# Mutating a two-helix minibinder against a response regulator

The starting design is a 63-residue minibinder that lays two helices against a response regulator from Oceanospirillales, possibly one domain of a larger protein. Every structure here is a model, and every gain, loss or tie is a computational estimate with no measurement behind it.

Target sequence: MATILLVDDDEQFRYTAKQMLQIDNYRVIEASQGKEAIKALESHHDIELVITDICMPEMDGTELIRSLKERYPSLPVLAISGGQRTLNSRFTLGSARMAGAEQTLTKPISLAKFREAVRESLARSALR

Starting binder: SEREEELEELEELLEEFEEEKERRLERRYERGEKFNDEDFARYYREVEEFQARELKKFLKRLQ

Computed backbone of the complex, before any changes:
Amino acid sequence: MATILLVDDDEQFRYTAKQMLQIDNYRVIEASQGKEAIKALESHHDIELVITDICMPEMDGTELIRSLKERYPSLPVLAISGGQRTLNSRFTLGSARMAGAEQTLTKPISLAKFREAVRESLARSALR
Amino acid sequence: SEREEELEELEELLEEFEEEKERRLERRYERGEKFNDEDFARYYREVEEFQARELKKFLKRLQ
């Protein structure tokens, strides 16, 4: 049973994403901001994937991804962006990939694509 | 299996709802309506709320 850290300050979205993960019986640890995410990683050494929103208003999500890759270079990161049809949305997804995110998704999240991205990220984690 | 079929049906149901809401937004755009961040947030919220309700129902059936 894989353990996944889910980071998003939007409680409703975080609830929905957790439900999607429960379909596949993952253990979910939640964080509402980057500081909580780092504390969770320091406390739980069995986290195999981090899923984080990069459009959080109180912090730069790309900065979180960069920090995670510096501290945990083998830990895959799945970045999620609000699916606005603006330059900011495309820029933030590009920045997330340059910061080290292995995969990116846009809101609203497709259940099928979300489950596939999680499985692929975990498979790559197991190979490392 | 029955679980795989039910999951595929759930995925299709959620996708169809999202697509319908997206089509409504596209028609407003084609009519010249301009959107702000609140319009997109409302769209995402509507889709997320529907997803949460249907996921909850599906997860209850697994118990």

The binder's first helix sets Leu7, Leu10, Glu11 and Leu14 against the target surface around Leu111 and Arg115. Its second helix runs from the target's loops at Gly83 and Pro108, past Asp10 and Phe13, to the helical stretch carrying Gln19 and Ile23. Each step mutates the working design, meaning the best one so far, and is compared with it.

## Step 1: E11L and F40L

Binder Glu11 packs against target Leu111 and Ala112 and forms a salt bridge with Arg115, while binder Phe40 only grazes target Gln84. With leucine at both positions, the modelled interaction gets much weaker, and the pair is dropped.

Leu11 keeps the packing but cannot pair with a charge, and Leu40 has no steady contact. The binder's Leu7 and Glu18 also lose their contacts with target Arg115 and Pro108, respectively. The missing salt bridge is a likely cause, though this step cannot separate the two mutations.

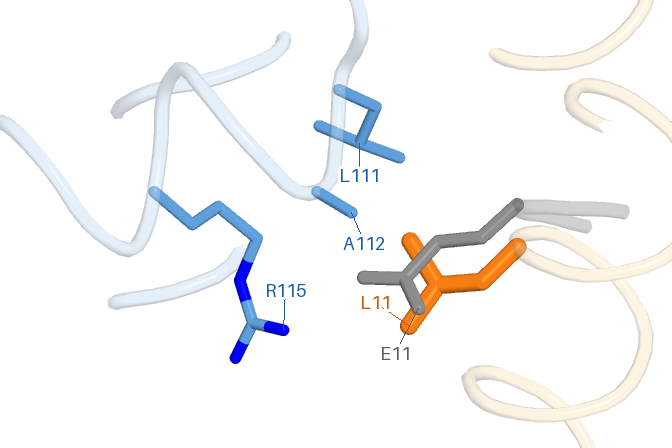
E11L beside target Leu111, Ala112 and Arg115, with the old side chain in gray, the new one in orange and target residues in blue. Dashes in these pictures mark polar contacts in a single prediction; the text goes by what most predictions agree on, which may be fewer bonds.

## Step 2: F58K

Phe58, near the end of the binder's second helix, rests on target Ile23. A lysine here is predicted to impair binding and is not kept.

Lys58 still reaches that isoleucine, but binder Leu7 loses contact with target Arg115. A flexible, charged chain probably covers a hydrophobic side chain less well than an aromatic ring does.

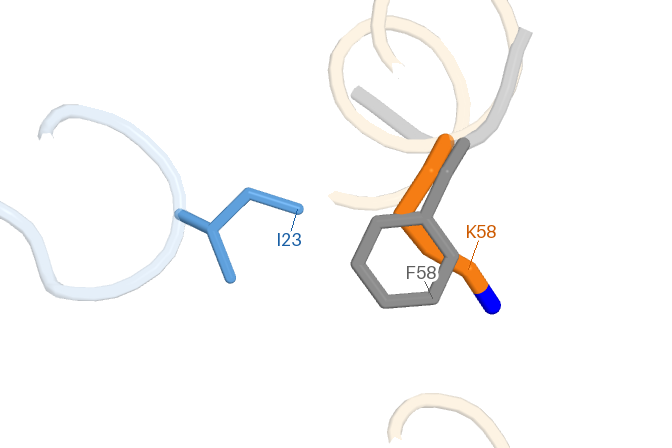
F58K next to target Ile23.

## Step 3: E11L

Now binder Glu11, the salt-bridge partner of target Arg115, becomes leucine on its own. The modelled interaction weakens sharply, so the glutamate stays.

The variant has no reliable placement on the target. This mutation alone is enough to cause a large loss, which suggests that the position needs its negative charge as well as its packing.

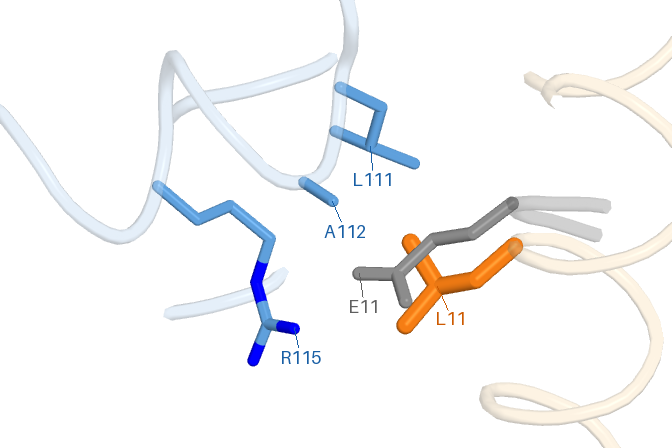
E11L with target Leu111, Ala112 and Arg115.

## Step 4: L7N and Q51N

Binder Leu7 lies against target Ile23 and Arg115, and binder Gln51 hydrogen-bonds to the backbone of target Ile109. Two asparagines in their place are predicted to impair binding severely, and both are discarded.

Asn7 touches only the arginine. Asn51, one carbon shorter than glutamine, loses the hydrogen bond, apparently for lack of reach. Binder Tyr44 and Glu48 shed contacts too, and a new salt bridge from binder Glu4 to target Arg115 does not compensate.

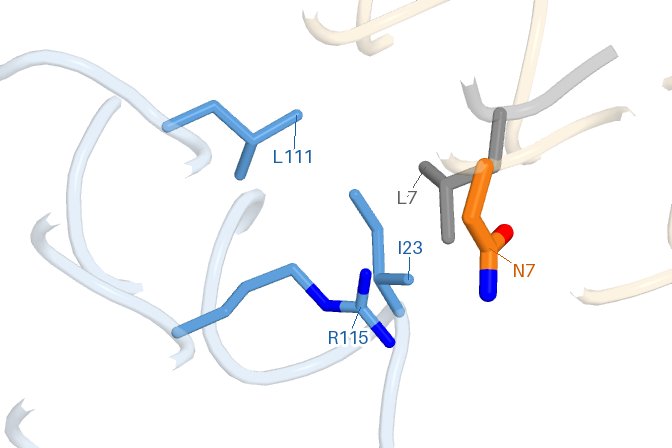
L7N among target Ile23, Leu111 and Arg115.

## Step 5: Y43F and E49P

In the binder's second helix, Tyr43 packs against target Pro108, and Glu49 just brushes target Gln12. This pair makes the modelled interaction far weaker and is left behind.

No dependable binding geometry emerges. Proline is the likelier culprit, since it removes a backbone hydrogen bond in mid-helix, but the loss of tyrosine's hydroxyl is not tested separately.

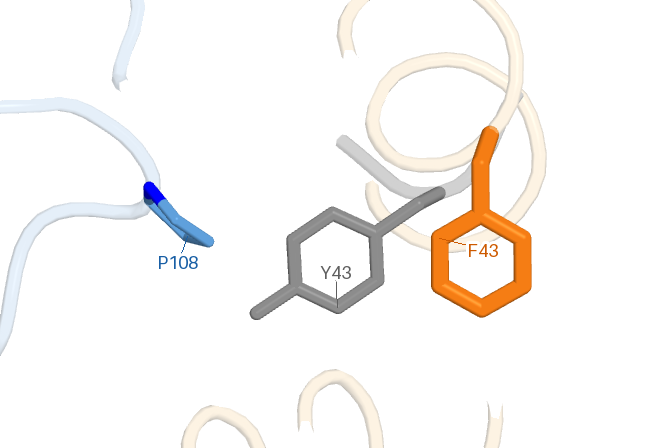
Y43F near target Pro108, with the variant overlaid on the earlier design's pose.

## Step 6: E46T and L59H

Binder Glu46 makes no lasting contact with the target, whereas binder Leu59 sits on target Gln19, Gln22 and Ile23. Together the mutations are predicted to improve binding, and both enter the working design.

His59 keeps all three contacts and adds a hydrogen bond to the backbone of target Gln19, while Thr46 stays off the interface. A ring that can both pack and hydrogen-bond plausibly suits this partly polar patch, though neither mutation is tested alone. The gain comes despite lost contacts at binder Glu18, Tyr44 and Ala52.

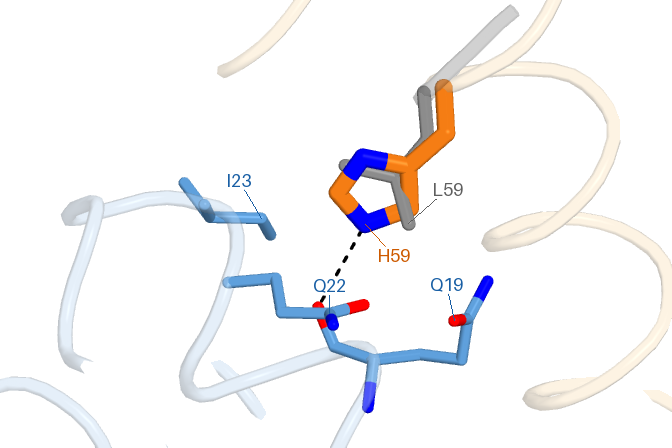
L59H with target Gln19, Gln22 and Ile23.

## Step 7: L14R

Binder Leu14 packs against target Leu111. With arginine in its place, predicted binding falls steeply, so leucine remains.

The model cannot settle on a position for the binder. A long, charged side chain is probably a poor fit for this close hydrophobic contact.

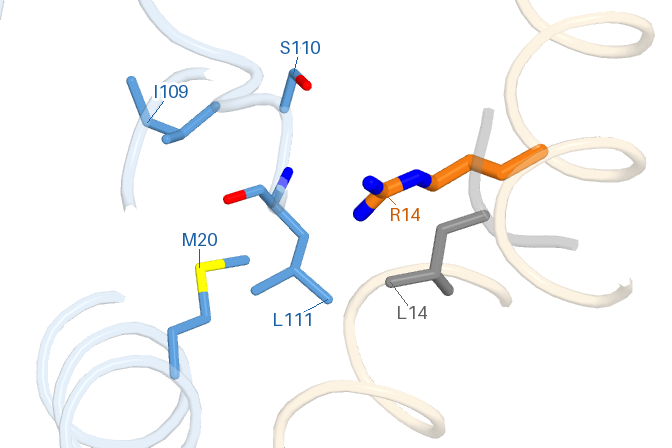
L14R overlaid on the earlier design's pose, near target Met20, Ile109, Ser110 and Leu111.

## Step 8: Y44F and R45K

Binder Tyr44 lies on target Gly83, Lys107 and Pro108. Its neighbor Arg45 forms a salt bridge with target Asp10 and packs against Gln12. The modelled interaction is about as strong after both swaps, and the working design stays as it is.

Phe44 holds on to target Lys107 and Pro108, while Lys45 makes no steady contact. Losing this salt bridge appears to cost little, so it may matter less than the one at binder Glu11.

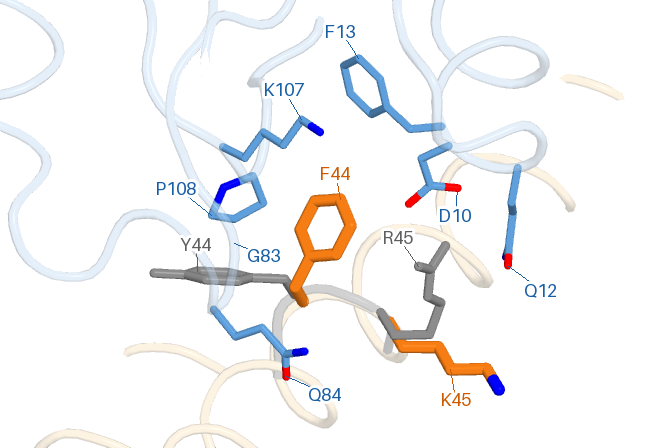
Y44F and R45K with nearby target residues, including Asp10, Gln12, Gly83, Lys107 and Pro108.

## Step 9: R45Y and V47M

Binder Arg45, which meets target Asp10 and Gln12, changes along with binder Val47, which touches target Pro108. The combination is predicted to impair binding greatly and is rejected.

The resulting complex is too uncertain to read contacts from. Since Step 8 tolerated losing the salt bridge, crowding by the tyrosine or the longer methionine seems a more likely reason.

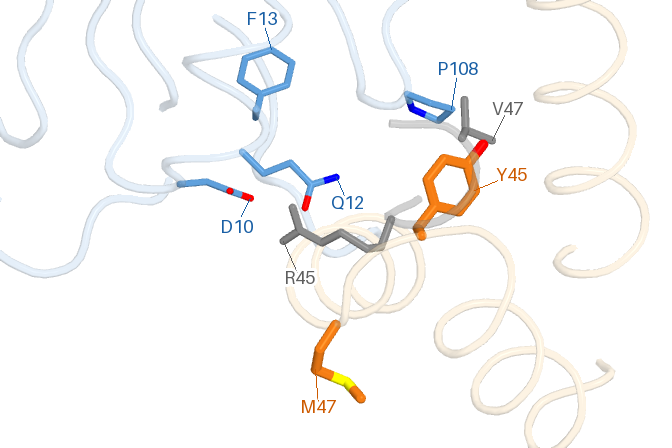
R45Y and V47M overlaid on the earlier design's pose, with target Asp10, Gln12, Phe13 and Pro108.

## Step 10: L62M

Leu62, the binder's next-to-last residue, has no steady contact with the target. The modelled interaction gets stronger with methionine, which joins the working design.

Met62 makes no steady contact either, so the contacts do not explain the gain.

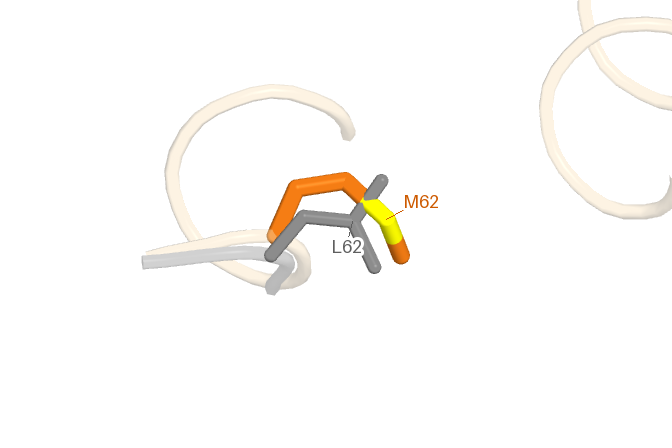
L62M, with no target residue close enough to be drawn.

## Step 11: L7Q and K56M

Binder Leu7 spans target Ile23 and Arg115, while binder Lys56 only skims target Tyr15 and Gln19. These mutations bring a large drop in predicted binding, and neither is kept.

Gln7 still touches the isoleucine and hydrogen-bonds to the arginine, Met56 remains marginal, and binder Glu18 and Glu48 gain contacts. None of that accounts for the drop. Burying a polar amide where leucine sat may be costly, but the methionine could also contribute.

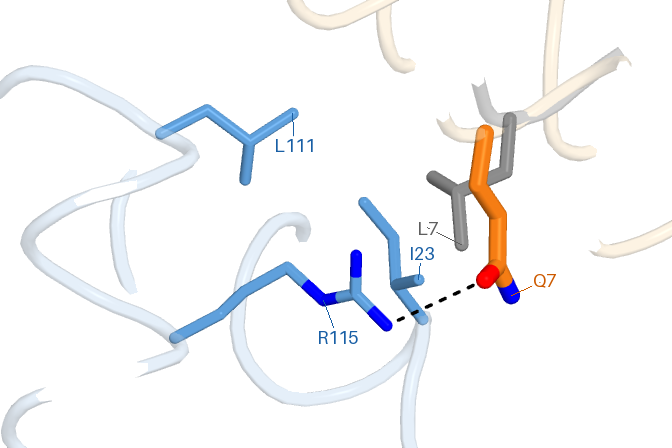
L7Q beside target Ile23, Leu111 and Arg115.

## Step 12: Y44F

Binder Tyr44, lying on target Gly83, Lys107 and Pro108, loses its hydroxyl with no other change. Predicted binding is essentially unchanged, and tyrosine is retained.

Phe44 makes the same three contacts, which suggests that the ring does the work here.

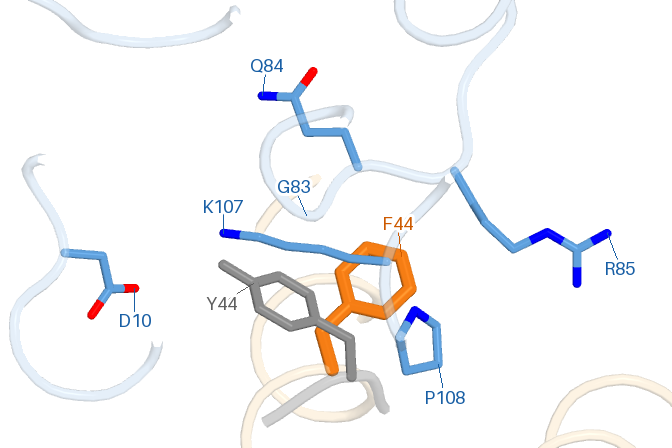
Y44F with surrounding target residues, including Gly83, Lys107 and Pro108.

## Step 13: L7G and L55M

Binder Leu7 contacts target Ile23 and Arg115, and binder Leu55 covers target Gln19, Met20 and Ile23. The modelled interaction becomes much weaker, so both leucines stay.

The binder's placement is now uncertain. Glycine removes the side chain and tends to destabilize helices, making it the more obvious suspect, though Met55 cannot be cleared.

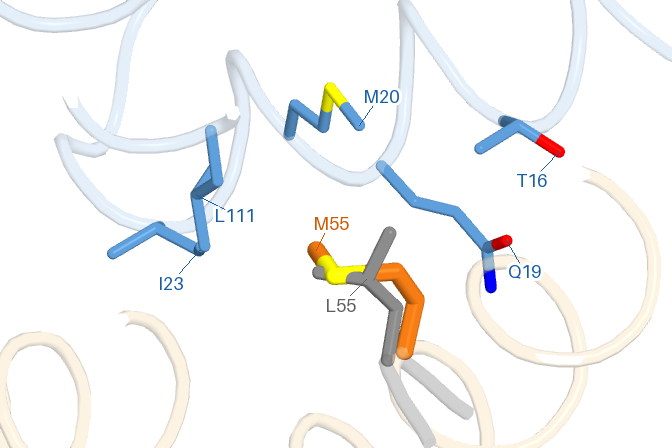
L55M among target Thr16, Gln19, Met20, Ile23 and Leu111.

## Step 14: E11L and F40M

Binder Glu11 still meets target Leu111, Ala112 and Arg115, and binder Phe40 now packs against target Arg85. The pair is predicted to impair binding heavily and is set aside.

Again no trustworthy pose is found. E11L did the same alone in Step 3, so little can be inferred about Met40.

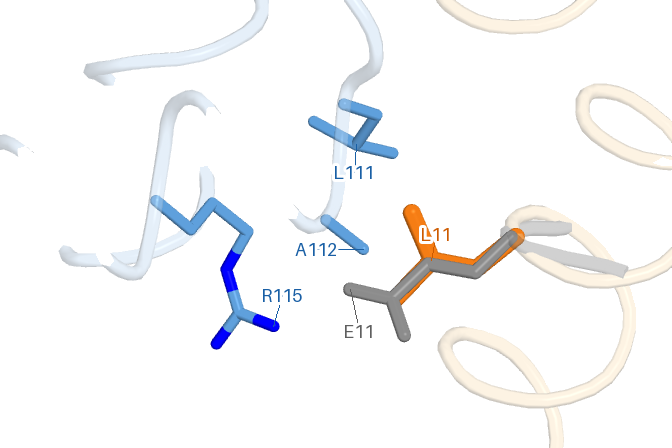
E11L overlaid on the earlier design's pose, with target Leu111, Ala112 and Arg115.

## Step 15: R3K and K56R

Binder Arg3 hydrogen-bonds to the backbone of target Ile23, and binder Lys56 lightly touches target Tyr15 and Gln19. Exchanging these basic residues leaves the modelled interaction about level, and the swap is not adopted.

Lys3 preserves the hydrogen bond, and Arg56 packs against target Tyr15. Either long, positive side chain seems to serve at these edge positions.

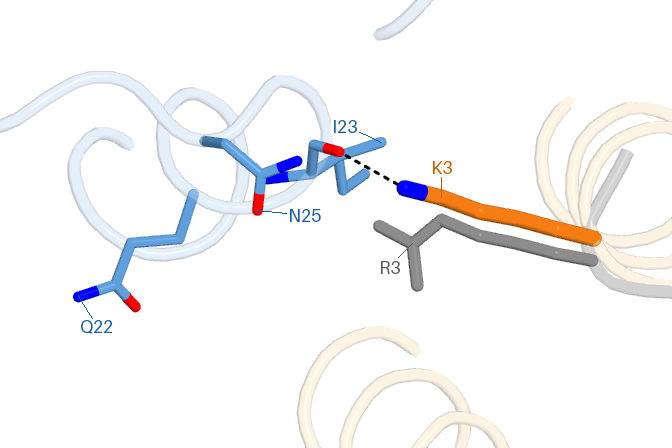
R3K near target Gln22, Ile23 and Asn25.

## Step 16: E48L and A52Q

Binder Glu48 packs against target Phe13 but sits close to target Asp10, another negative charge. Binder Ala52 scarcely reaches target Thr16 and Gln19. The two mutations are predicted to improve binding and are carried forward.

Leu48 packs against target Gln12, Phe13 and Thr16, and Gln52 reaches target Tyr15. Relief of charge repulsion and broader packing probably both help, though the credit cannot be divided between the mutations.

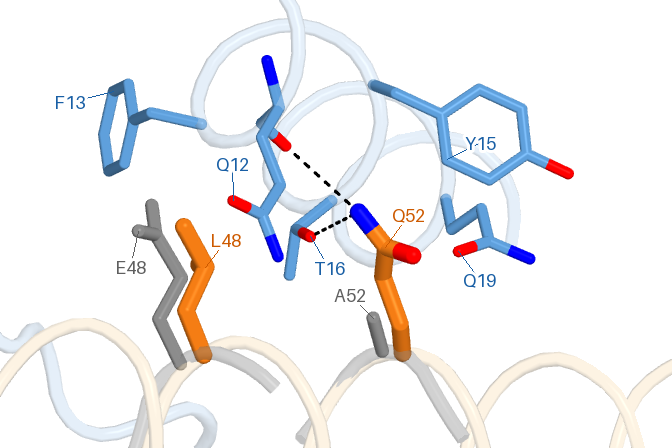
E48L and A52Q with target Gln12, Phe13, Tyr15, Thr16 and Gln19.

## Step 17: L7Y and E18F

Binder Leu7 rests on target Ile23 and Arg115, and binder Glu18 makes glancing contact with target Ile109 and Ser110. With two aromatic replacements, the modelled interaction gets weaker, and the working design stands.

Tyr7 adds packing on target Leu111 and a hydrogen bond to Arg115, and Phe18 reaches target Pro108. However, binder Glu11 loses both its salt bridge and its contact with target Leu111. The bulky tyrosine may be displacing a more valuable neighbor.

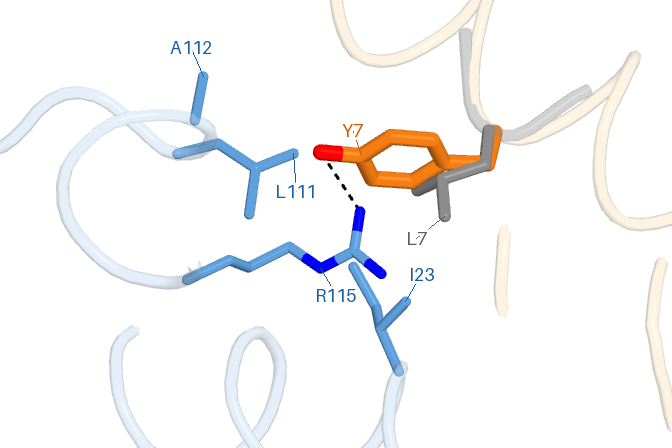
L7Y among target Ile23, Leu111, Ala112 and Arg115.

## Step 18: E18D and L55Y

Binder Glu18 lies at the fringe of target Ile109 and Ser110, while binder Leu55 now packs against target Gln19 and Met20. Predicted binding is much weaker with this pair, which is not kept.

Asp18 only grazes target Pro108. Tyr55 extends its contacts to target Thr16, Ile23 and Leu111, so more contact does not guarantee a better fit. The ring may be too large for the site, or aspartate may weaken the first helix.

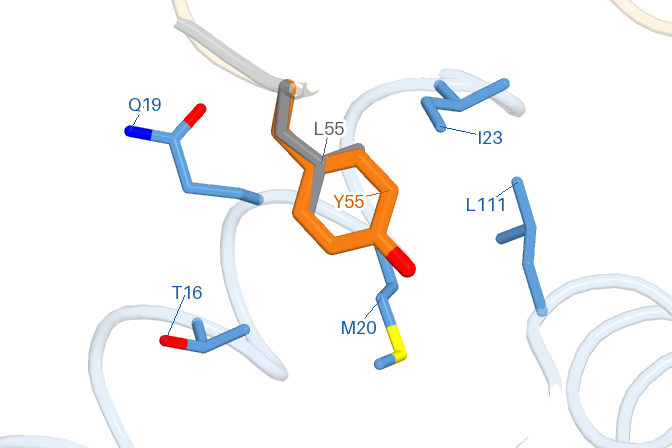
L55Y with target Thr16, Gln19, Met20, Ile23 and Leu111.

## The final design

The best design is the one from Step 16, carrying E46T, E48L, A52Q, L59H and L62M. It is predicted to bind much more strongly than the starting design, and its interface is modelled with confidence.

Final binder: SEREEELEELEELLEEFEEEKERRLERRYERGEKFNDEDFARYYRTVLEFQQRELKKFHKRMQ

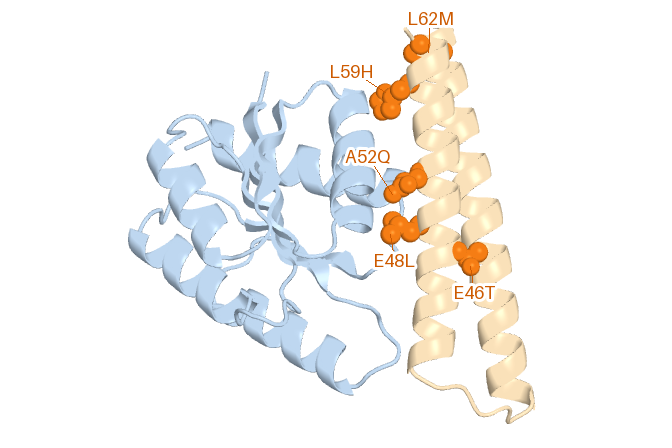
The final complex, with the target in pale blue, the binder in pale orange and side chains that differ from the start as orange spheres.

## What this target wants

On the binder's first helix, the predictions favor a negative charge at position 11, facing target Arg115, and a hydrophobic side chain at 14, against target Leu111. Leucine also looks preferable at 7, although every replacement there came with a second mutation.

On the second helix, they favor an aromatic ring at 44 over target Pro108, with or without a hydroxyl, and phenylalanine over lysine at 58, against target Ile23. Evidence from paired mutations supports keeping Gln51 for its backbone hydrogen bond and Leu55 against target Met20. It also supports Leu48 with Gln52 around target Phe13 and Tyr15, and His59 at target Gln19. Met62 is favored for reasons that remain unclear, while binder positions 3, 45 and 56 appear to accept either lysine or arginine.

The models argue against putting charges on hydrophobic contacts, placing an acid beside target Asp10, and introducing proline or glycine within the helices. They also caution against bulky rings that add contacts while disturbing the salt bridge between binder Glu11 and target Arg115.